# Fitting a minibinder to a zinc-dependent peptidase

This site on a zinc-dependent peptidase from Katanobacteria poses a problem of mixed chemistry. Its loops present hydrophobic side chains next to histidines, asparagines and charged groups, and a binder has to cover the former without leaving the latter buried and unpartnered.

Target sequence: MKQSTSTITILSDHISPSLIGNLQAKIRDHFELPVKIEEYLPLDFNFAFNRKRNQYQIDKIFVKMKSRNRASEIQLLVVDFDLYVPHLNFVFGEASPQKSLAAVSITRLKTEFYGEKRNDDLFRQRVAKEAIHELGHLFRLGHCSNKTCVMHFSNSLADTDYKSTSFCQNCLDVKKKNSRED

Starting binder, 68 residues: GLEDMTPSQLLKEFKKRMPPSVFEFFFGDGEDIDADDELTEEEKERRKEKALLSYQSYLEDPEAYLKQ

Predicted starting complex, target first:
């Protein structure tokens, strides 16, 4: 039996409430689903830490997350530590469609990470774009060749800053079709 | 031609053609995406595509890539 997605839940680890509230509103607007913010969980991610890289492997975190018994729920984890997957030097985020999980690291999305002056508006836009991108994968969207589409692959912040928070029409049509087939 | 290859095929070609240390720098070492039982085949191919796009960004602007 197929089940359609009915709720998106944001889980955060030491992330400012104003950032998470802004993200909640953006996700709700683009997915037209209820978006919950759950209470802060004291999560210990040390098992996923790679000391040589000074980074956390997100696949290990996904295996440990407790989302398996919540039918029709997607969970988005938001963290402030650097992430990687095998074969990549870092990732801004990652998705696991089979686990209904996505994650975003805000660490490299901060202008201060690069020695630049703090810019809260740009930072919030970057977080929203990356979150919506990873959530899009959970609706079975792939990467898009349209550079202004949120589903365009971002290898750098220049790519992220160039694209919008919105799905292009082709990706939007596919997302709607995928949702109806549930 | 290289433009007709899947991400998996293209990574195999790069592994043959690059010095091992260069391949490890761009594409990592120690864990094979294909060996990860927690990933679907679609997820595996997407990871390989991300790695190739990351390498292409280096070729286009090495200074910007290394600054990250």
């Amino acid at each position: 039996m197929k089940q359609s997605t009915s709720t998106i839940t944001i889980l955060s680890d030491h992330i400012s409430p104003s950032l998470i509230g802004n993200l909640q509103a953006k996700i709700r607007d683009h997915f037209e689903l209820p978006v919950k913010i759950e209470e802060y969980l004291p999560l210990d991610f040390n098992f996923a830490f790679n000391r040589k890289r000074n980074q956390y492997q997100i696949d290990k975190i996904f295996v440990k997350m407790k989302s398996r018994n919540r039918a029709s729920e997607i969970q988005l984890l938001v963290v402030d530590f650097d992430l990687y997957v095998p074969h990549l030097n870092f990732v801004f985020g990652e998705a696991s469609p089979q686990k209904s999980l996505a994650a975003v690291s805000i660490t490299r999305l901060k202008t201060e990470f690069y020695g630049e002056k703090r810019n809260d508006d740009l930072f919030r836009q970057r977080v929203a774009k990356e979150a919506i991108h990873e959530l899009g994968h959970l609706f079975r969207l792939g990467h898009c060749s349209n550079k202004t589409c949120v589903m365009h692959f971002s290898n750098s912040l220049a790519d992220t800053d160039y694209k919008s928070t919105s799905f292009c029409q082709n990706c939007l049509d596919v997302k709607k079709k995928n949702s109806r087939e549930d | 031609g290289l433009e007709d290859m899947t991400p998996s095929q293209l990574l195999k070609e790069f592994k043959k053609r690059m010095p091992p240390s260069v391949f490890e720098f761009f594409f990592g070492d120690g864990e094979d995406i294909d060996a990860d039982d927690e990933l679907t085949e679609e997820e595996k191919e997407r990871r390989k595509e991300k790695a190739l796009l990351s390498y292409q960004s280096y070729l286009e602007d090495p200074e910007a890539y290394l600054k990250q």

At the outset, the binder's fourth helix lies against target Leu88 and Phe153 and forms salt bridges with target Asp59 and Glu94. Its second helix and the following loop meet target Pro86 and His87. Each step makes one swap in the parent, the best design so far. All structures and outcomes here are computed, and none has been tested experimentally.

## The target's His87 loop and its surroundings

The first step, glycine 28 to aspartate, appears neutral for predicted binding. Both residues only graze target His87 from their place in a binder loop. The carboxylate finds no partner, and the parent stays.

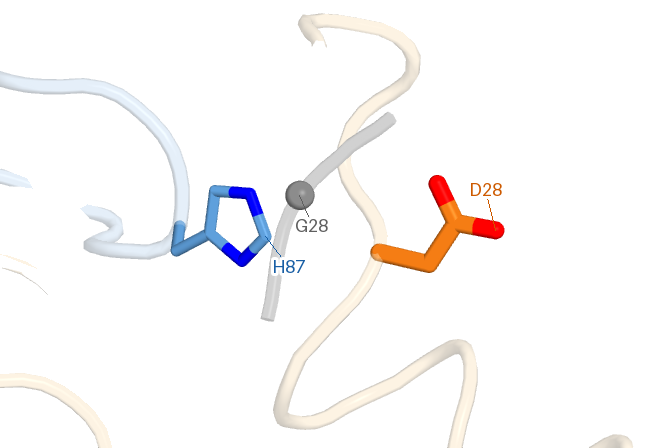
Glycine 28 to aspartate beside target His87, with the old residue gray, the new one orange and target residues blue. The close-ups each come from a single predicted structure, whose polar contacts are dashed; the text follows the consensus of the predictions, so the two can differ.

With arginine 46 to lysine, the modelled complex seems more loosely bound, and the swap is dropped. Arg46, in helix 4, only brushes target Ala95, Pro97 and His137, yet the lysine variant cannot be placed reliably. Arginine's broader hydrogen-bonding group may matter, but such light contacts do not explain the loss.

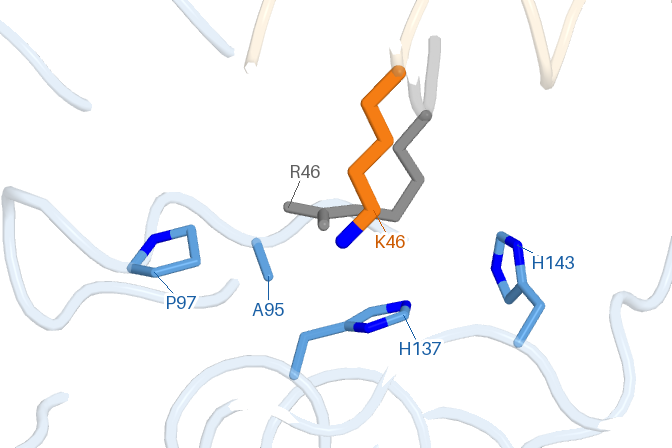
Arginine 46 to lysine near target Ala95, Pro97, His137 and His143.

If phenylalanine 26 becomes tyrosine, the complex is predicted to form more readily. This helix 2 residue goes from skimming target His87 to making a backbone-to-backbone hydrogen bond with target Asn89. Binder Phe25 also bonds to Asn89, and binder Phe27 trades its bond to His87 for contact with target Leu88. The new bond at 26 does not use the hydroxyl, so the gain may come from a reseating of this segment. Tyr26 is carried forward.

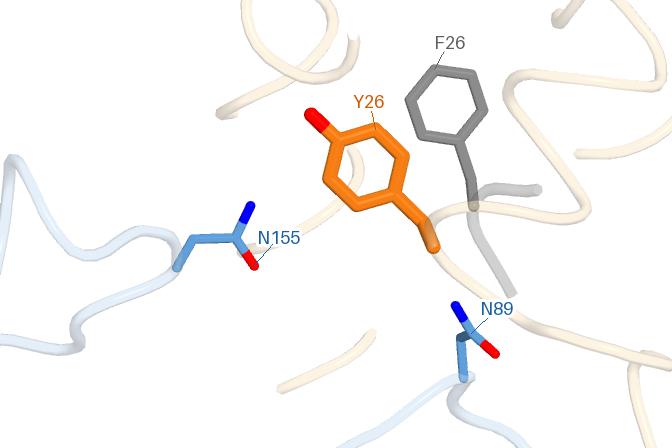
Phenylalanine 26 to tyrosine near target Asn89 and Asn155, with the old binder laid onto the new pose.

Changing glycine 30 to tyrosine appears to compromise predicted binding severely. The loop glycine sits at the fringe of target Pro86, and the variant has no dependable docked arrangement. The ring may not fit, or the loop may need glycine's backbone freedom. Gly30 stays.

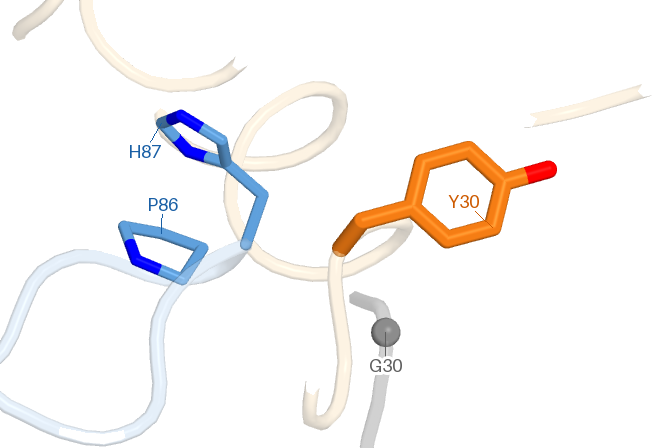
Glycine 30 to tyrosine near target Pro86 and His87, with the variant laid onto the earlier design's pose.

## Helix 4 and the binder's central loop

With glutamate 43 to tyrosine, the modelled complex seems just as tightly bound. The glutamate hydrogen-bonds to target Ser96 and pairs with target Lys99, whereas the tyrosine leans on target Asp59 and hydrogen-bonds to it. Elsewhere, binder Arg46 loses a salt bridge to target Glu94 while binder Glu60 gains one to target Lys147. The exchanges plausibly cancel, and the parent stands.

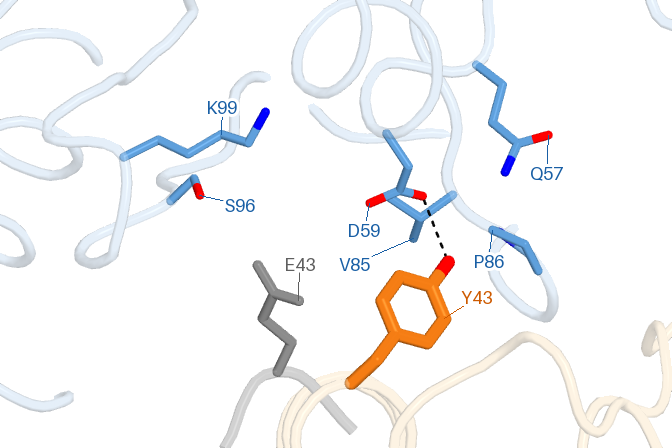
Glutamate 43 to tyrosine, with target residues including Asp59, Ser96 and Lys99.

If lysine 50 is cut back to glycine, the complex is expected to form less readily. Lys50 does two jobs, laying its hydrocarbon stem against target Leu88 and Phe153 and pairing its charge with target Glu94. Glycine can do neither and may also loosen helix 4. No trustworthy pose emerges, so the lysine remains.

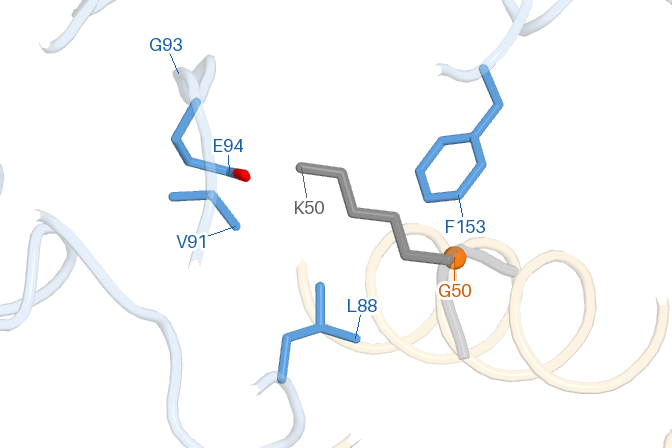
Lysine 50 to glycine, with target residues including Leu88, Glu94 and Phe153.

Isoleucine 33 to methionine appears to boost predicted binding and joins the parent. Curiously, the isoleucine rests on target Pro86, while the methionine keeps no consistent contact. Binder Glu31, however, leaves Pro86 for a salt bridge with target Lys52, and binder Glu42 bonds to the backbone of target Gln98. The benefit is probably indirect, through a rearranged loop, and comes despite binder Glu43 approaching the like-charged target Asp59.

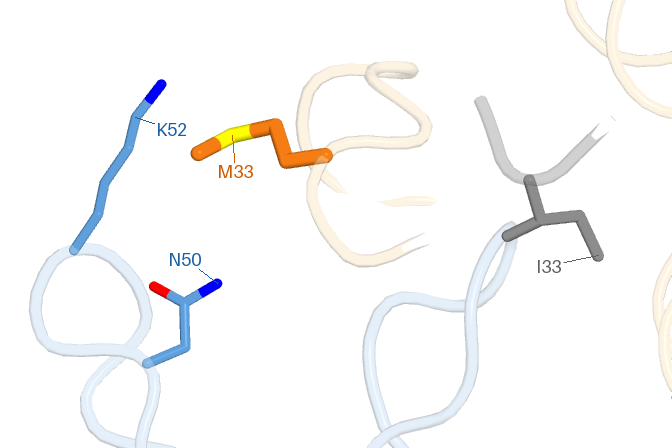
Isoleucine 33 to methionine near target Asn50 and Lys52, with the old binder laid onto the new pose.

With alanine 51 to methionine, the modelled complex seems more tightly bound. Alanine scarcely reaches target Leu88 from helix 4, but methionine settles against both Leu88 and His87. A long, flexible, nonpolar side chain likely fills space that the methyl group leaves open. Binder Arg46 loses contact with target Ala95, but Met51 is kept.

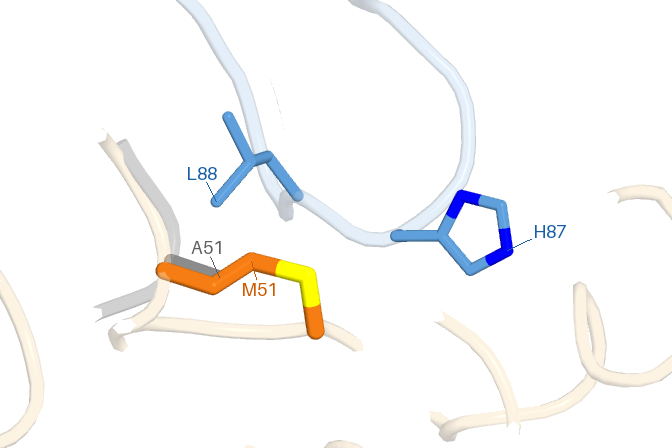
Alanine 51 to methionine beside target His87 and Leu88.

## The target's Phe153 patch and the binder's tail

If leucine 53 is shortened to valine, the complex is predicted to form less readily. Leucine spans target His143 and Phe153, while valine reaches only Phe153. Binder Glu24 and Tyr26 also lose contacts with target Asn89 and Asn155, respectively. Reach seems to matter here, and valine is a poorer helix former too. Leu53 stays.

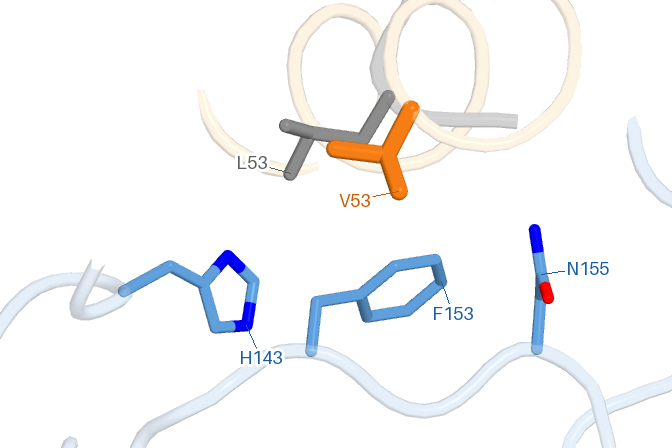
Leucine 53 to valine near target His143, Phe153 and Asn155.

Lysine 67 to arginine appears to leave predicted binding unchanged. Neither side chain engages the target consistently from the binder's tail, so the parent is retained.

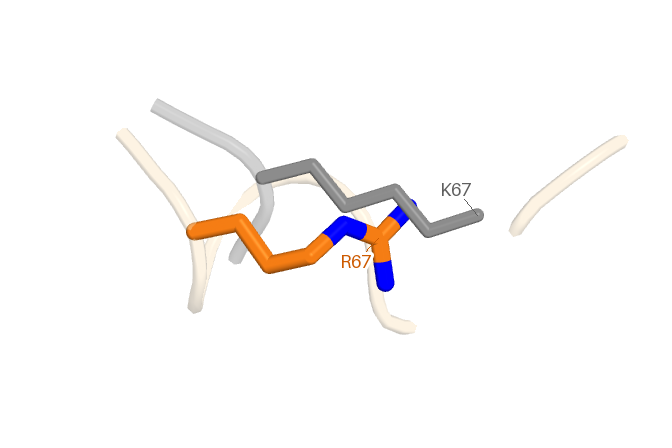
Lysine 67 to arginine, with no target residue close enough to draw.

With serine 54 to phenylalanine, the modelled complex seems about as tightly bound as before. In the parent, this helix 4 serine lies only loosely beside target Phe153 and Asn155, and the new ring makes proper contact with Phe153. But binder Glu24 loses its bond to target Asn89, and binder Tyr26 shifts from target Asn155 to Phe90. Those shifts may offset the added packing, and the swap is not adopted.

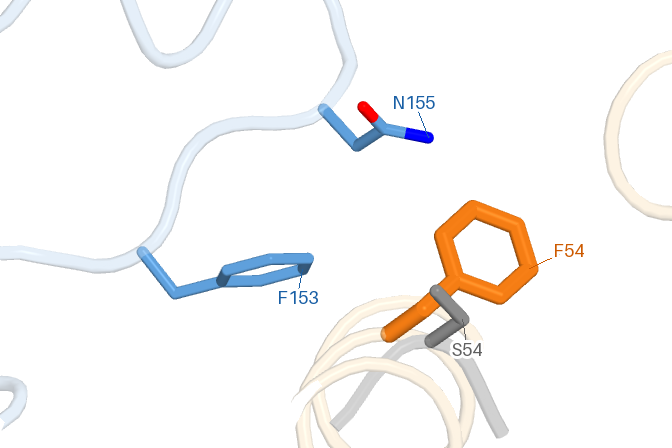
Serine 54 to phenylalanine beside target Phe153 and Asn155.

## Helix 2 and the binder's C-terminus

If phenylalanine 27 becomes valine, the complex is expected to form less readily. The ring's contact with target Leu88 gives way to a backbone hydrogen bond with target Asn89. That bond apparently cannot repay the lost hydrophobic cover, so Phe27 remains.

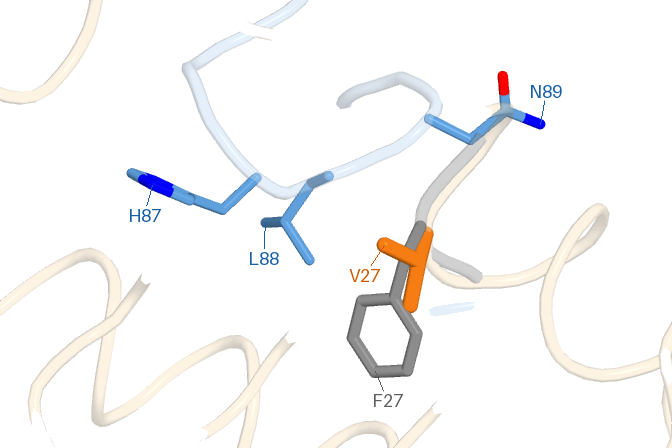
Phenylalanine 27 to valine near target His87, Leu88 and Asn89.

Lysine 67 to isoleucine appears neutral for predicted binding, and the parent is unchanged. Like lysine and arginine, isoleucine finds no lasting partner here. Binder Ser8 and Leu39 pick up contacts with target His87, to no clear benefit.

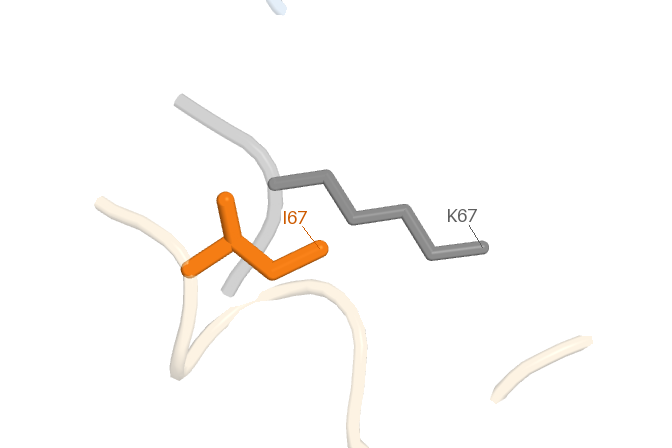
Lysine 67 to isoleucine, with no target residue within drawing range.

With phenylalanine 25 to tyrosine, the modelled complex seems more tightly bound. The residue keeps its backbone bond to target Asn89, and now also lies against target Phe90 and hydrogen-bonds to the backbone of target Asn155. The hydroxyl plausibly anchors the ring between these two loop segments. Binder Ser8 and Arg46 also gain contacts with target His87 and Ala95, respectively. Tyr25 enters the parent.

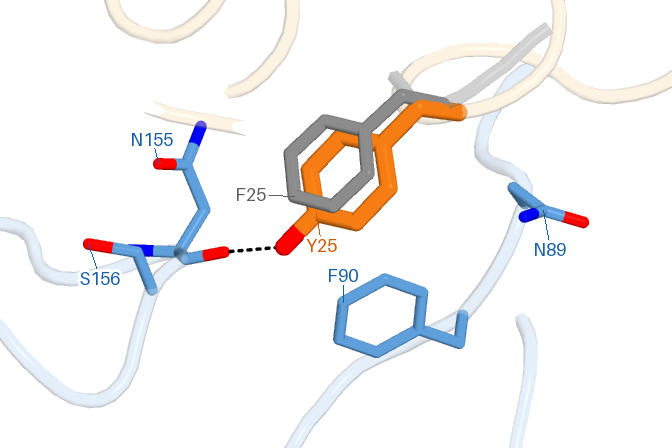
Phenylalanine 25 to tyrosine among target Asn89, Phe90, Asn155 and Ser156.

If tyrosine 26 reverts to phenylalanine, the complex is predicted to form about as readily. Both residues make the backbone bond with target Asn89 and rest against target Asn155. Whatever the hydroxyl contributes in the earlier parent, it seems dispensable in this one. With nothing gained, Tyr26 stays.

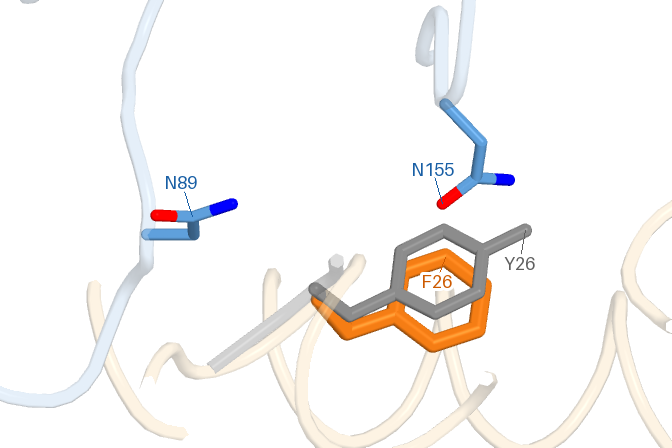
Tyrosine 26 to phenylalanine beside target Asn89 and Asn155.

## The assembled interface

The best design carries Tyr25, Tyr26, Met33 and Met51. Its interface is modelled with confidence, and its predicted binding is far better than that of the starting binder.

Final binder: GLEDMTPSQLLKEFKKRMPPSVFEYYFGDGEDMDADDELTEEEKERRKEKMLLSYQSYLEDPEAYLKQ

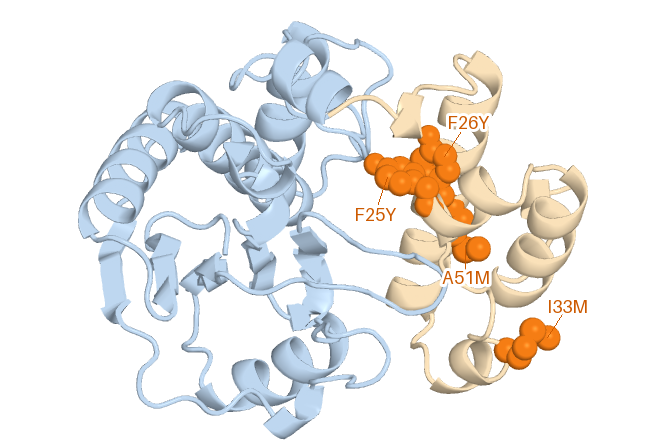
The final complex, with the target pale blue, the binder pale orange and side chains that differ from the start as orange spheres.

## What this target wants

The predictions favor a binder that grips the target's Pro86–Phe90 loop from helix 2 and helix 4 together. On helix 2, that means backbone hydrogen bonds to target Asn89, a tyrosine at 25 reaching target Phe90 and Asn155, either phenylalanine or tyrosine at 26 once the rest is in place, and a large hydrophobe at 27 over target Leu88.

On helix 4, they favor long side chains: methionine at 51 against target His87, leucine at 53 across target His143 and Phe153, and lysine at 50 to combine nonpolar contact with a salt bridge to target Glu94. Arginine at 46 also pairs with Glu94 in the final model, while binder Arg47, never varied, pairs with target Asp59.

In the binder's central loop, methionine is preferred to isoleucine at 33, apparently for indirect reasons. Positions 28, 43, 54 and 67 tolerate the swaps tried without gaining from them. The predictions argue against shortening the side chains at 27, 50 or 53, against lysine in place of Arg46 and, most strongly, against a bulky ring in place of Gly30.